Client: A tryptophan near the end of a helix stands out in this site, with a second tryptophan and several methionines nearby. The target is a DUF4254 domain-containing protein from Rhodoferax sp.

Target sequence: MQATADDISAFEAAKDCLAYWIDIHNGMIADECGAPMPDIDLLASLRSERSKLARLRAALHISDSAEIARVLGEYGEMLSVWRDQHHPLAA

Starting nanobody: QVQLQESGGGLVQAGGSLRLSCAAAGRSVSDLDMGWFRQAPGKEREFVGTMRGDTGSTYYADSVKGRFIISRDNAKNTVYLQMNSLKPEDTAVYYCAAGLTVSRTDALILYWGQGTQVTVSS

Consultant: Every structure and effect here comes from computer modelling, and none is confirmed by experiment. Numbering is sequential along each chain, with no antibody scheme. At the start, the binder's CDR3 lies across target Trp21, Met28, Met78 and Trp82.

Client: What do D33S and S103W do to the binder?

Consultant: The pair is predicted to be beneficial and gives us our working design. Ser103 only grazes target Leu42, whereas tryptophan packs against Asp41 and Leu42 and hydrogen-bonds to Asp39. Position 33 has no steady contact either way. The added surface may help, but neither substitution is isolated.

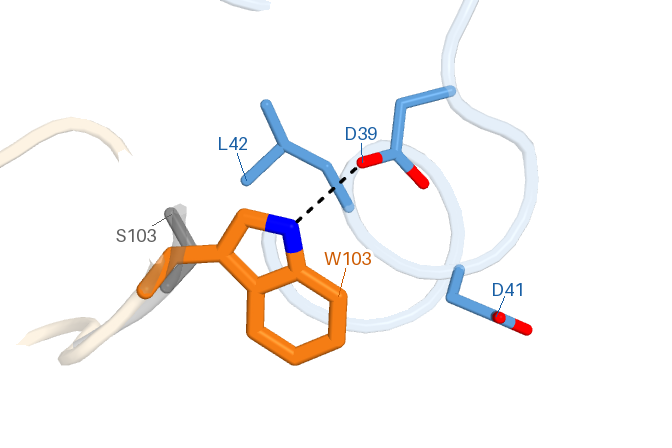
S103W beside target Asp39, Asp41 and Leu42, with the old side chain gray, the new one orange and target residues blue. The close-ups each come from a single predicted structure, whose polar contacts are dashed; the text follows the consensus of the predictions, so the two can differ.

Client: And L100I with T105Y?

Consultant: That design ranks far worse, with no reliable binding pose. Binder Leu100 nestles among target Trp21, His25, Glu49 and Met78, while Thr105 just brushes Leu42. Isoleucine's earlier branching may fit poorly, or tyrosine may be too bulky.

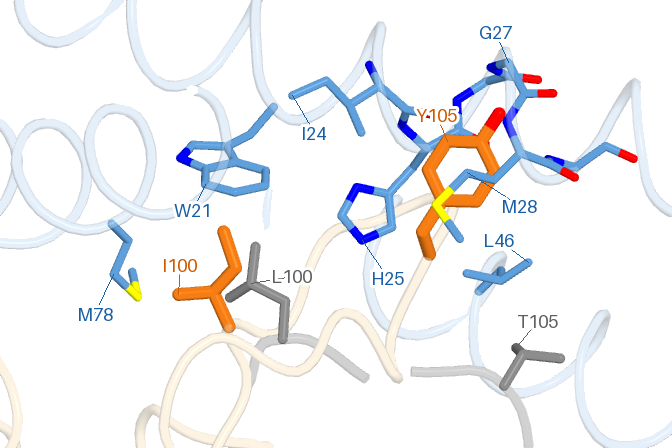
L100I and T105Y overlaid on the earlier pose, near target Trp21, His25, Met28, Leu46 and Met78.

Client: What about I109P alone?

Consultant: It is predicted to be strongly deleterious, and the pose becomes uncertain. Binder Ile109 hardly reaches target Gln85, so lost packing is an unlikely cause. Proline restricts the backbone and may distort CDR3.

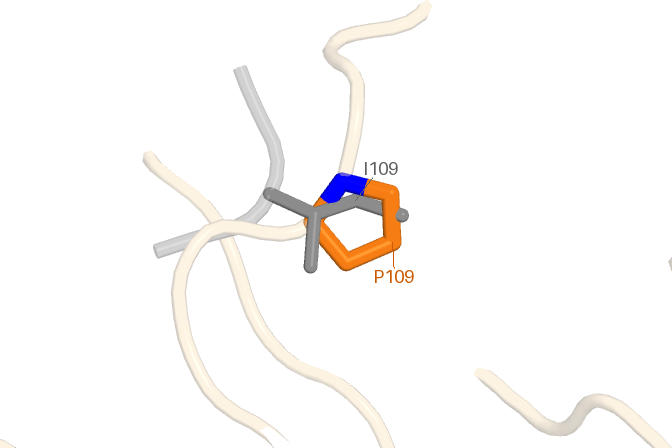
I109P overlaid on the earlier pose, with no target residue close enough to draw.

Client: How does D31N with I109L fare?

Consultant: It comes out about neutral, so neither is kept. In CDR1, asparagine replaces Asp31's like-charge encounter with target Glu74 with a hydrogen bond, keeping the backbone bond to Lys52. Leu109 still only skims Gln85. Binder Arg52 loses its salt bridge to Glu49, perhaps offsetting any gain.

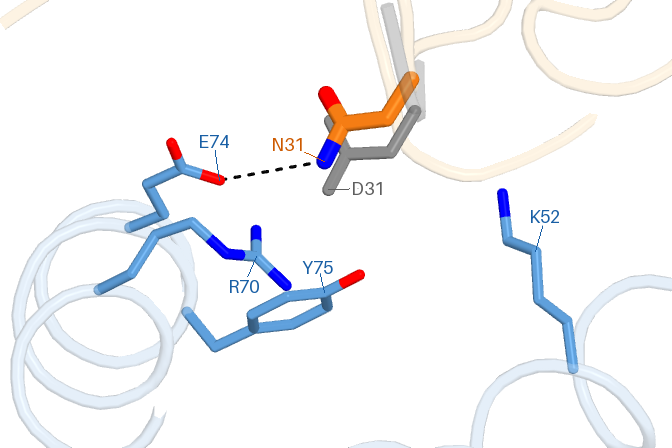
D31N among target Lys52, Arg70, Glu74 and Tyr75.

Client: Suppose we take R27Y and L110F?

Consultant: The prediction is neutral, and the working design stays. Tyr27 rests on target Glu74 as arginine does. Phe110 adds Trp21 to leucine's contacts with Met78, Val81 and Trp82, but loses the backbone hydrogen bond to Gln85. Elsewhere, binder Asp31 gains a salt bridge and Arg104 loses one, so the changes may cancel.

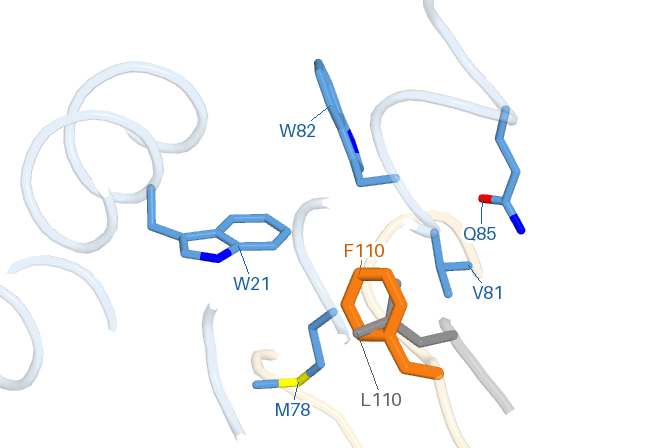
L110F with target Trp21, Met78, Val81, Trp82 and Gln85.

Client: What happens with R27K and D54S?

Consultant: Together they rank worse. Lys27 gives up arginine's packing on target Glu74 and only grazes Glu77. In CDR2, serine removes Asp54's like charge near Glu49 but makes little contact, merely brushing Lys52. Lost packing could outweigh the relieved repulsion.

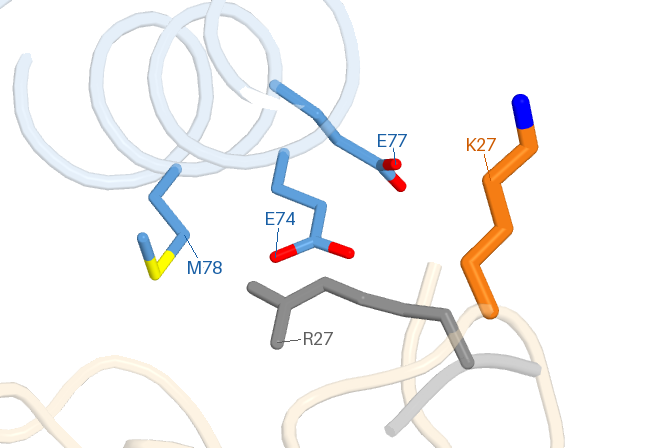
R27K near target Glu74, Glu77 and Met78.

Client: And L110I by itself?

Consultant: This is predicted to be beneficial and joins the working design. Isoleucine keeps leucine's packing on target Met78, Val81 and Trp82 and its backbone bond to Gln85, while also reaching Trp21. Phenylalanine reaches Trp21 too but loses that bond, so isoleucine's shape seems to suit this hydrophobic patch.

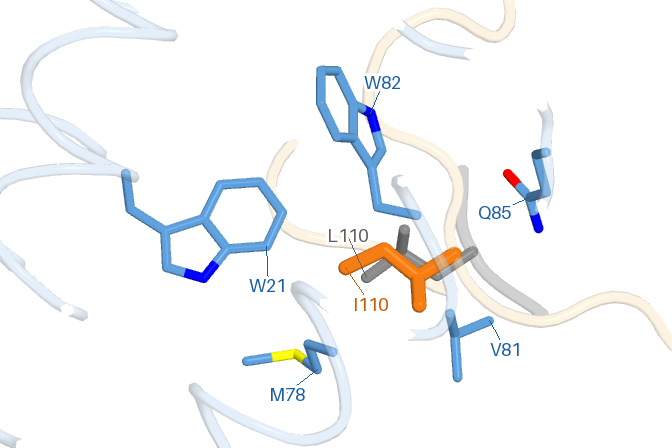
L110I against target Trp21, Met78, Val81, Trp82 and Gln85.

Client: What about W103V with R104K?

Consultant: The design ranks worse and is set aside. Valine retains only target Leu42, giving up tryptophan's contacts with Asp39 and Asp41. Lys104 forms a salt bridge to Asp39, where arginine has no steady partner in the working design. Binder Asp31, Leu32 and Tyr111 also lose contacts, so the cost is hard to assign.

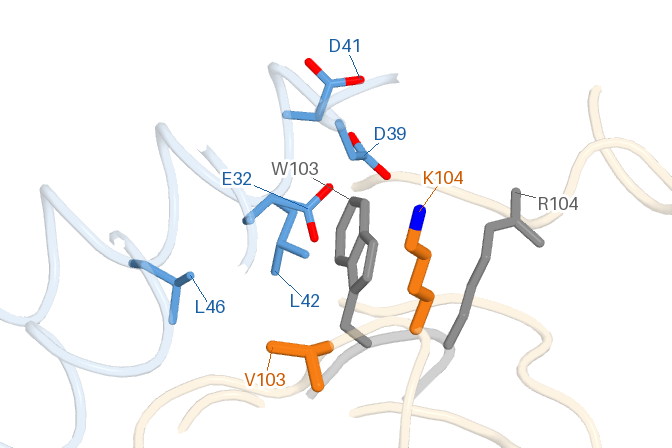
W103V and R104K near target Glu32, Asp39, Asp41, Leu42 and Leu46.

Client: How about R52N and T101Y?

Consultant: That pair is predicted to be strongly deleterious. Asparagine loses binder Arg52's hydrogen bond to target Ser48 and finds no steady replacement. Tyr101 keeps threonine's bond to Ser45 and adds packing there and on Leu42, but binder Leu100 loses His25. The shortened side chain or a displaced CDR3 could be responsible.

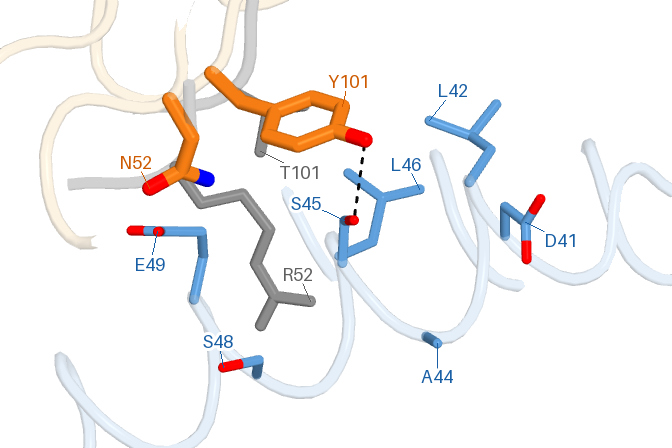
T101Y and R52N near target Leu42, Ser45, Ser48 and Glu49.

Client: What if W103V comes with L108G?

Consultant: This combination ranks better, and both substitutions enter the working design. Val103 trades tryptophan's contacts with target Asp39 and Asp41 for a hydrophobic seat on Met28, Leu42 and Leu46. Gly108 gives up leucine's packing on His25 and Met28, only brushing Met28 and Trp82. Since valine reaches just Leu42 when Leu108 is present, glycine may let the loop settle differently.

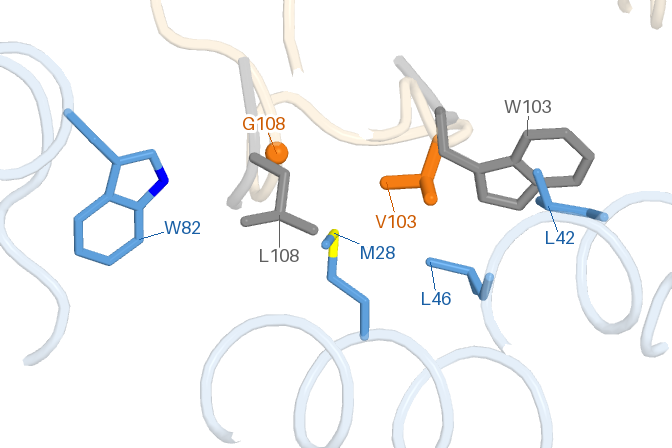
W103V and L108G with target Met28, Leu42, Leu46 and Trp82, the old binder overlaid on the new pose.

Client: And T101L with Y111N?

Consultant: They rank far worse, leaving no dependable pose. Binder Thr101 now hydrogen-bonds to target His25 and packs on Leu46, while Tyr111 covers Met78 and Val81. Leucine cannot make that side-chain bond, and asparagine offers little hydrophobic surface. Either might matter.

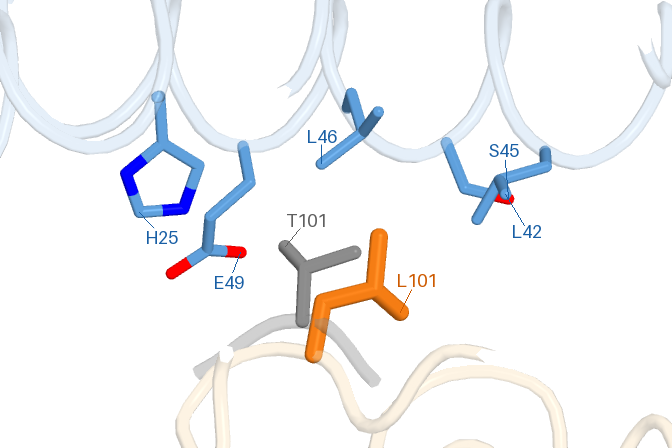
T101L near target His25, Ser45, Leu46 and Glu49.

Client: What do D54W and A107W do?

Consultant: The predicted effect is strongly deleterious, with the binder's placement unresolved. Its Asp54 forms a salt bridge with target Lys52, and Ala107 tucks against Met28 with a backbone bond to Trp82. Tryptophan removes the charge at 54 and may overcrowd 107.

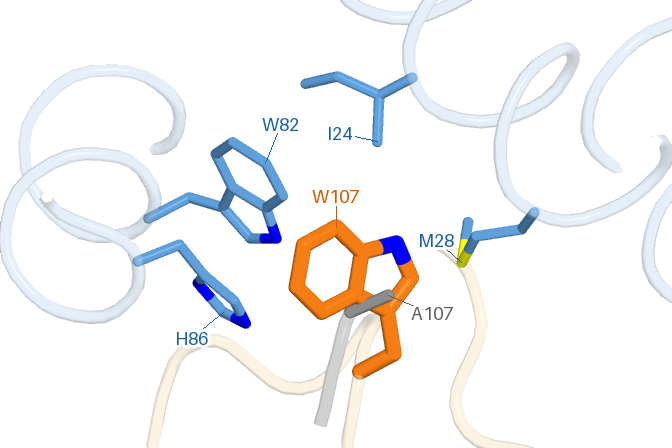
A107W beside target Ile24, Met28, Trp82 and His86.

Client: How do I110R and Y111L compare?

Consultant: Far worse in the ranking, with no trustworthy pose. Arginine would put a charge where binder Ile110 meets target Trp21, Met78, Val81 and Trp82, which is probably costly. Leucine also removes Tyr111's ring from Met78 and Val81.

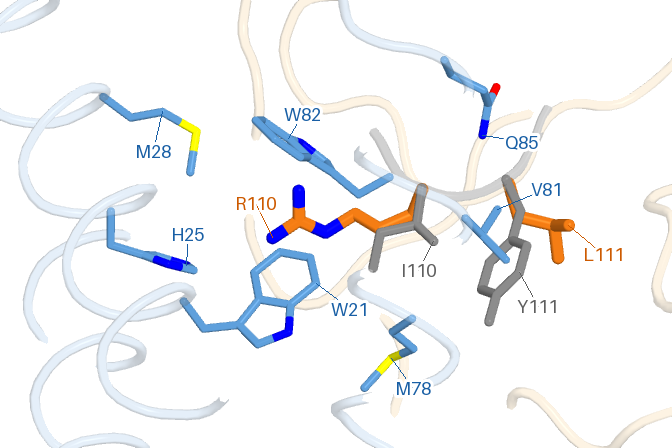
I110R and Y111L overlaid on the earlier pose, near target Trp21, Met78, Val81 and Trp82.

Client: And G108D with Y111M?

Consultant: These are predicted to be strongly deleterious, and no convincing pose emerges. Aspartate brings charge where binder Gly108 skims target Met28 and Trp82, and methionine replaces the ring on Met78 and Val81. Each Tyr111 replacement fares badly, though always alongside another substitution.

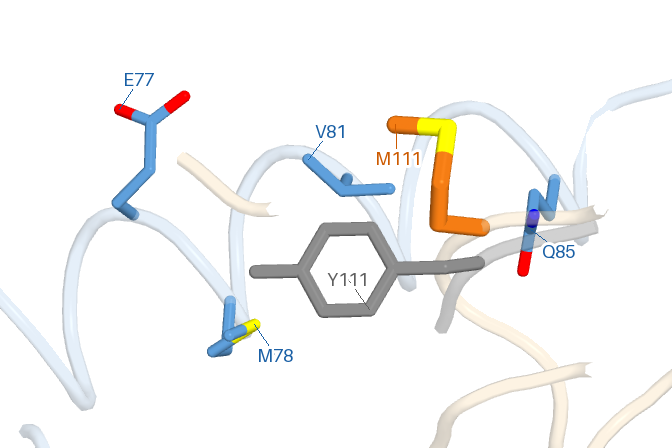
Y111M near target Glu77, Met78, Val81 and Gln85.

Client: What about T101S with G108S?

Consultant: The design ranks worse. Ser101 touches target Glu49 but loses threonine's contacts with His25 and Leu46, and Ser108 only grazes Met28. Binder Val103 loses Met28 and Leu42 while Val102 picks up Leu42 and Ser45, suggesting that even small changes shift this loop.

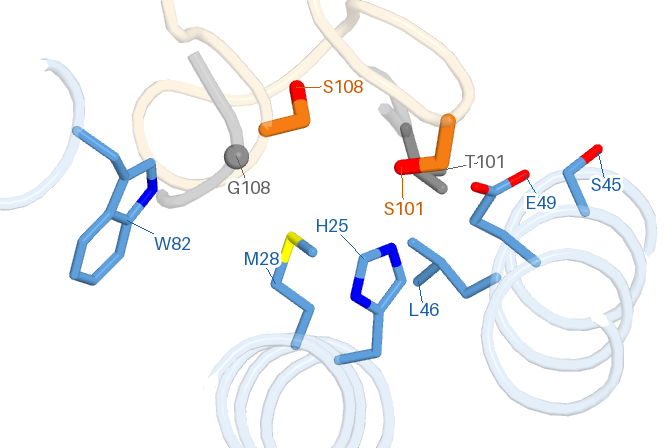
T101S and G108S among target His25, Met28, Leu46, Glu49 and Trp82.

Client: And D54E with Y59F?

Consultant: The pair is predicted to be neutral and is not kept. Binder Glu54 preserves the salt bridge to target Lys52 without aspartate's like-charge approach to Glu49. Phe59 packs on Asp39 as tyrosine does, so the hydroxyl appears dispensable.

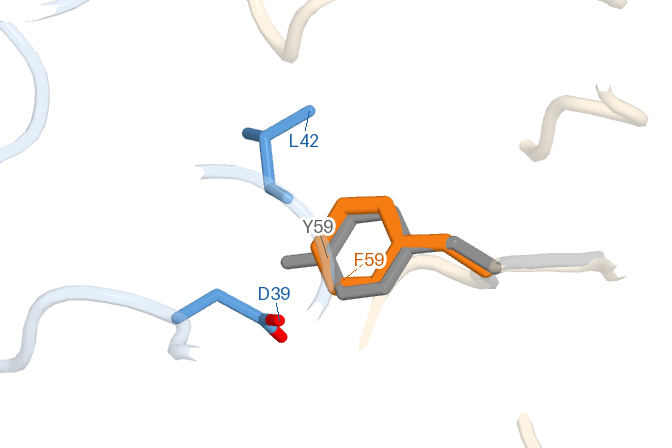
Y59F near target Asp39 and Leu42.

Client: Which design is best overall?

Consultant: The one carrying D33S, S103V, L108G and L110I. It ranks far better than the start, and its interface is predicted with confidence.

Final sequence: QVQLQESGGGLVQAGGSLRLSCAAAGRSVSDLSMGWFRQAPGKEREFVGTMRGDTGSTYYADSVKGRFIISRDNAKNTVYLQMNSLKPEDTAVYYCAAGLTVVRTDAGIIYWGQGTQVTVSS

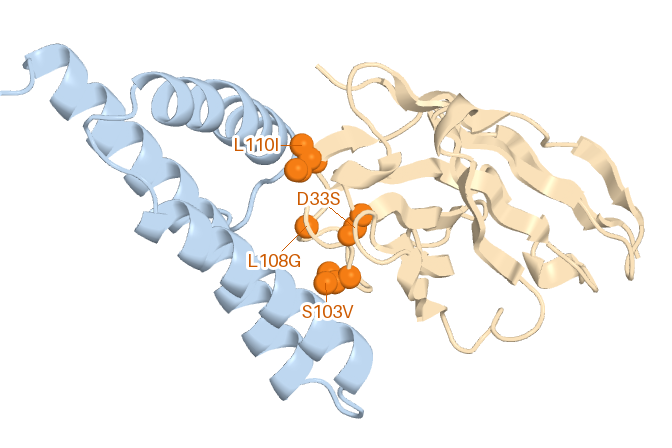
The whole final complex, with the target pale blue, the binder pale orange and side chains that differ from the start as orange spheres.

Client: So what does this target want from a binder?

Consultant: The predictions favor a closely fitted, mostly hydrophobic CDR3. Isoleucine at 110, the only beneficial substitution seen alone, sits on target Trp21, Met78, Val81 and Trp82, flanked by binder Leu100 and the ring of Tyr111. Valine at 103, paired with glycine at 108, fits against target Met28, Leu42 and Leu46. A small Ala107 and a hydrogen-bonding Thr101 complete the core, with backbone bonds from the loop to target Trp82, Gln85 and His86.

Around the edge, the favored design pairs binder Arg27, Arg52 and Arg104 with target Glu74, Glu49 and Glu32, respectively, and an acid at 54 with target Lys52, though tyrosine also seems tolerated at 27. The predictions argue against proline at 109 and, less certainly because these substitutions come in pairs, against charge at 108 or 110, bulk at 107, and replacing Leu100, Thr101 or Tyr111.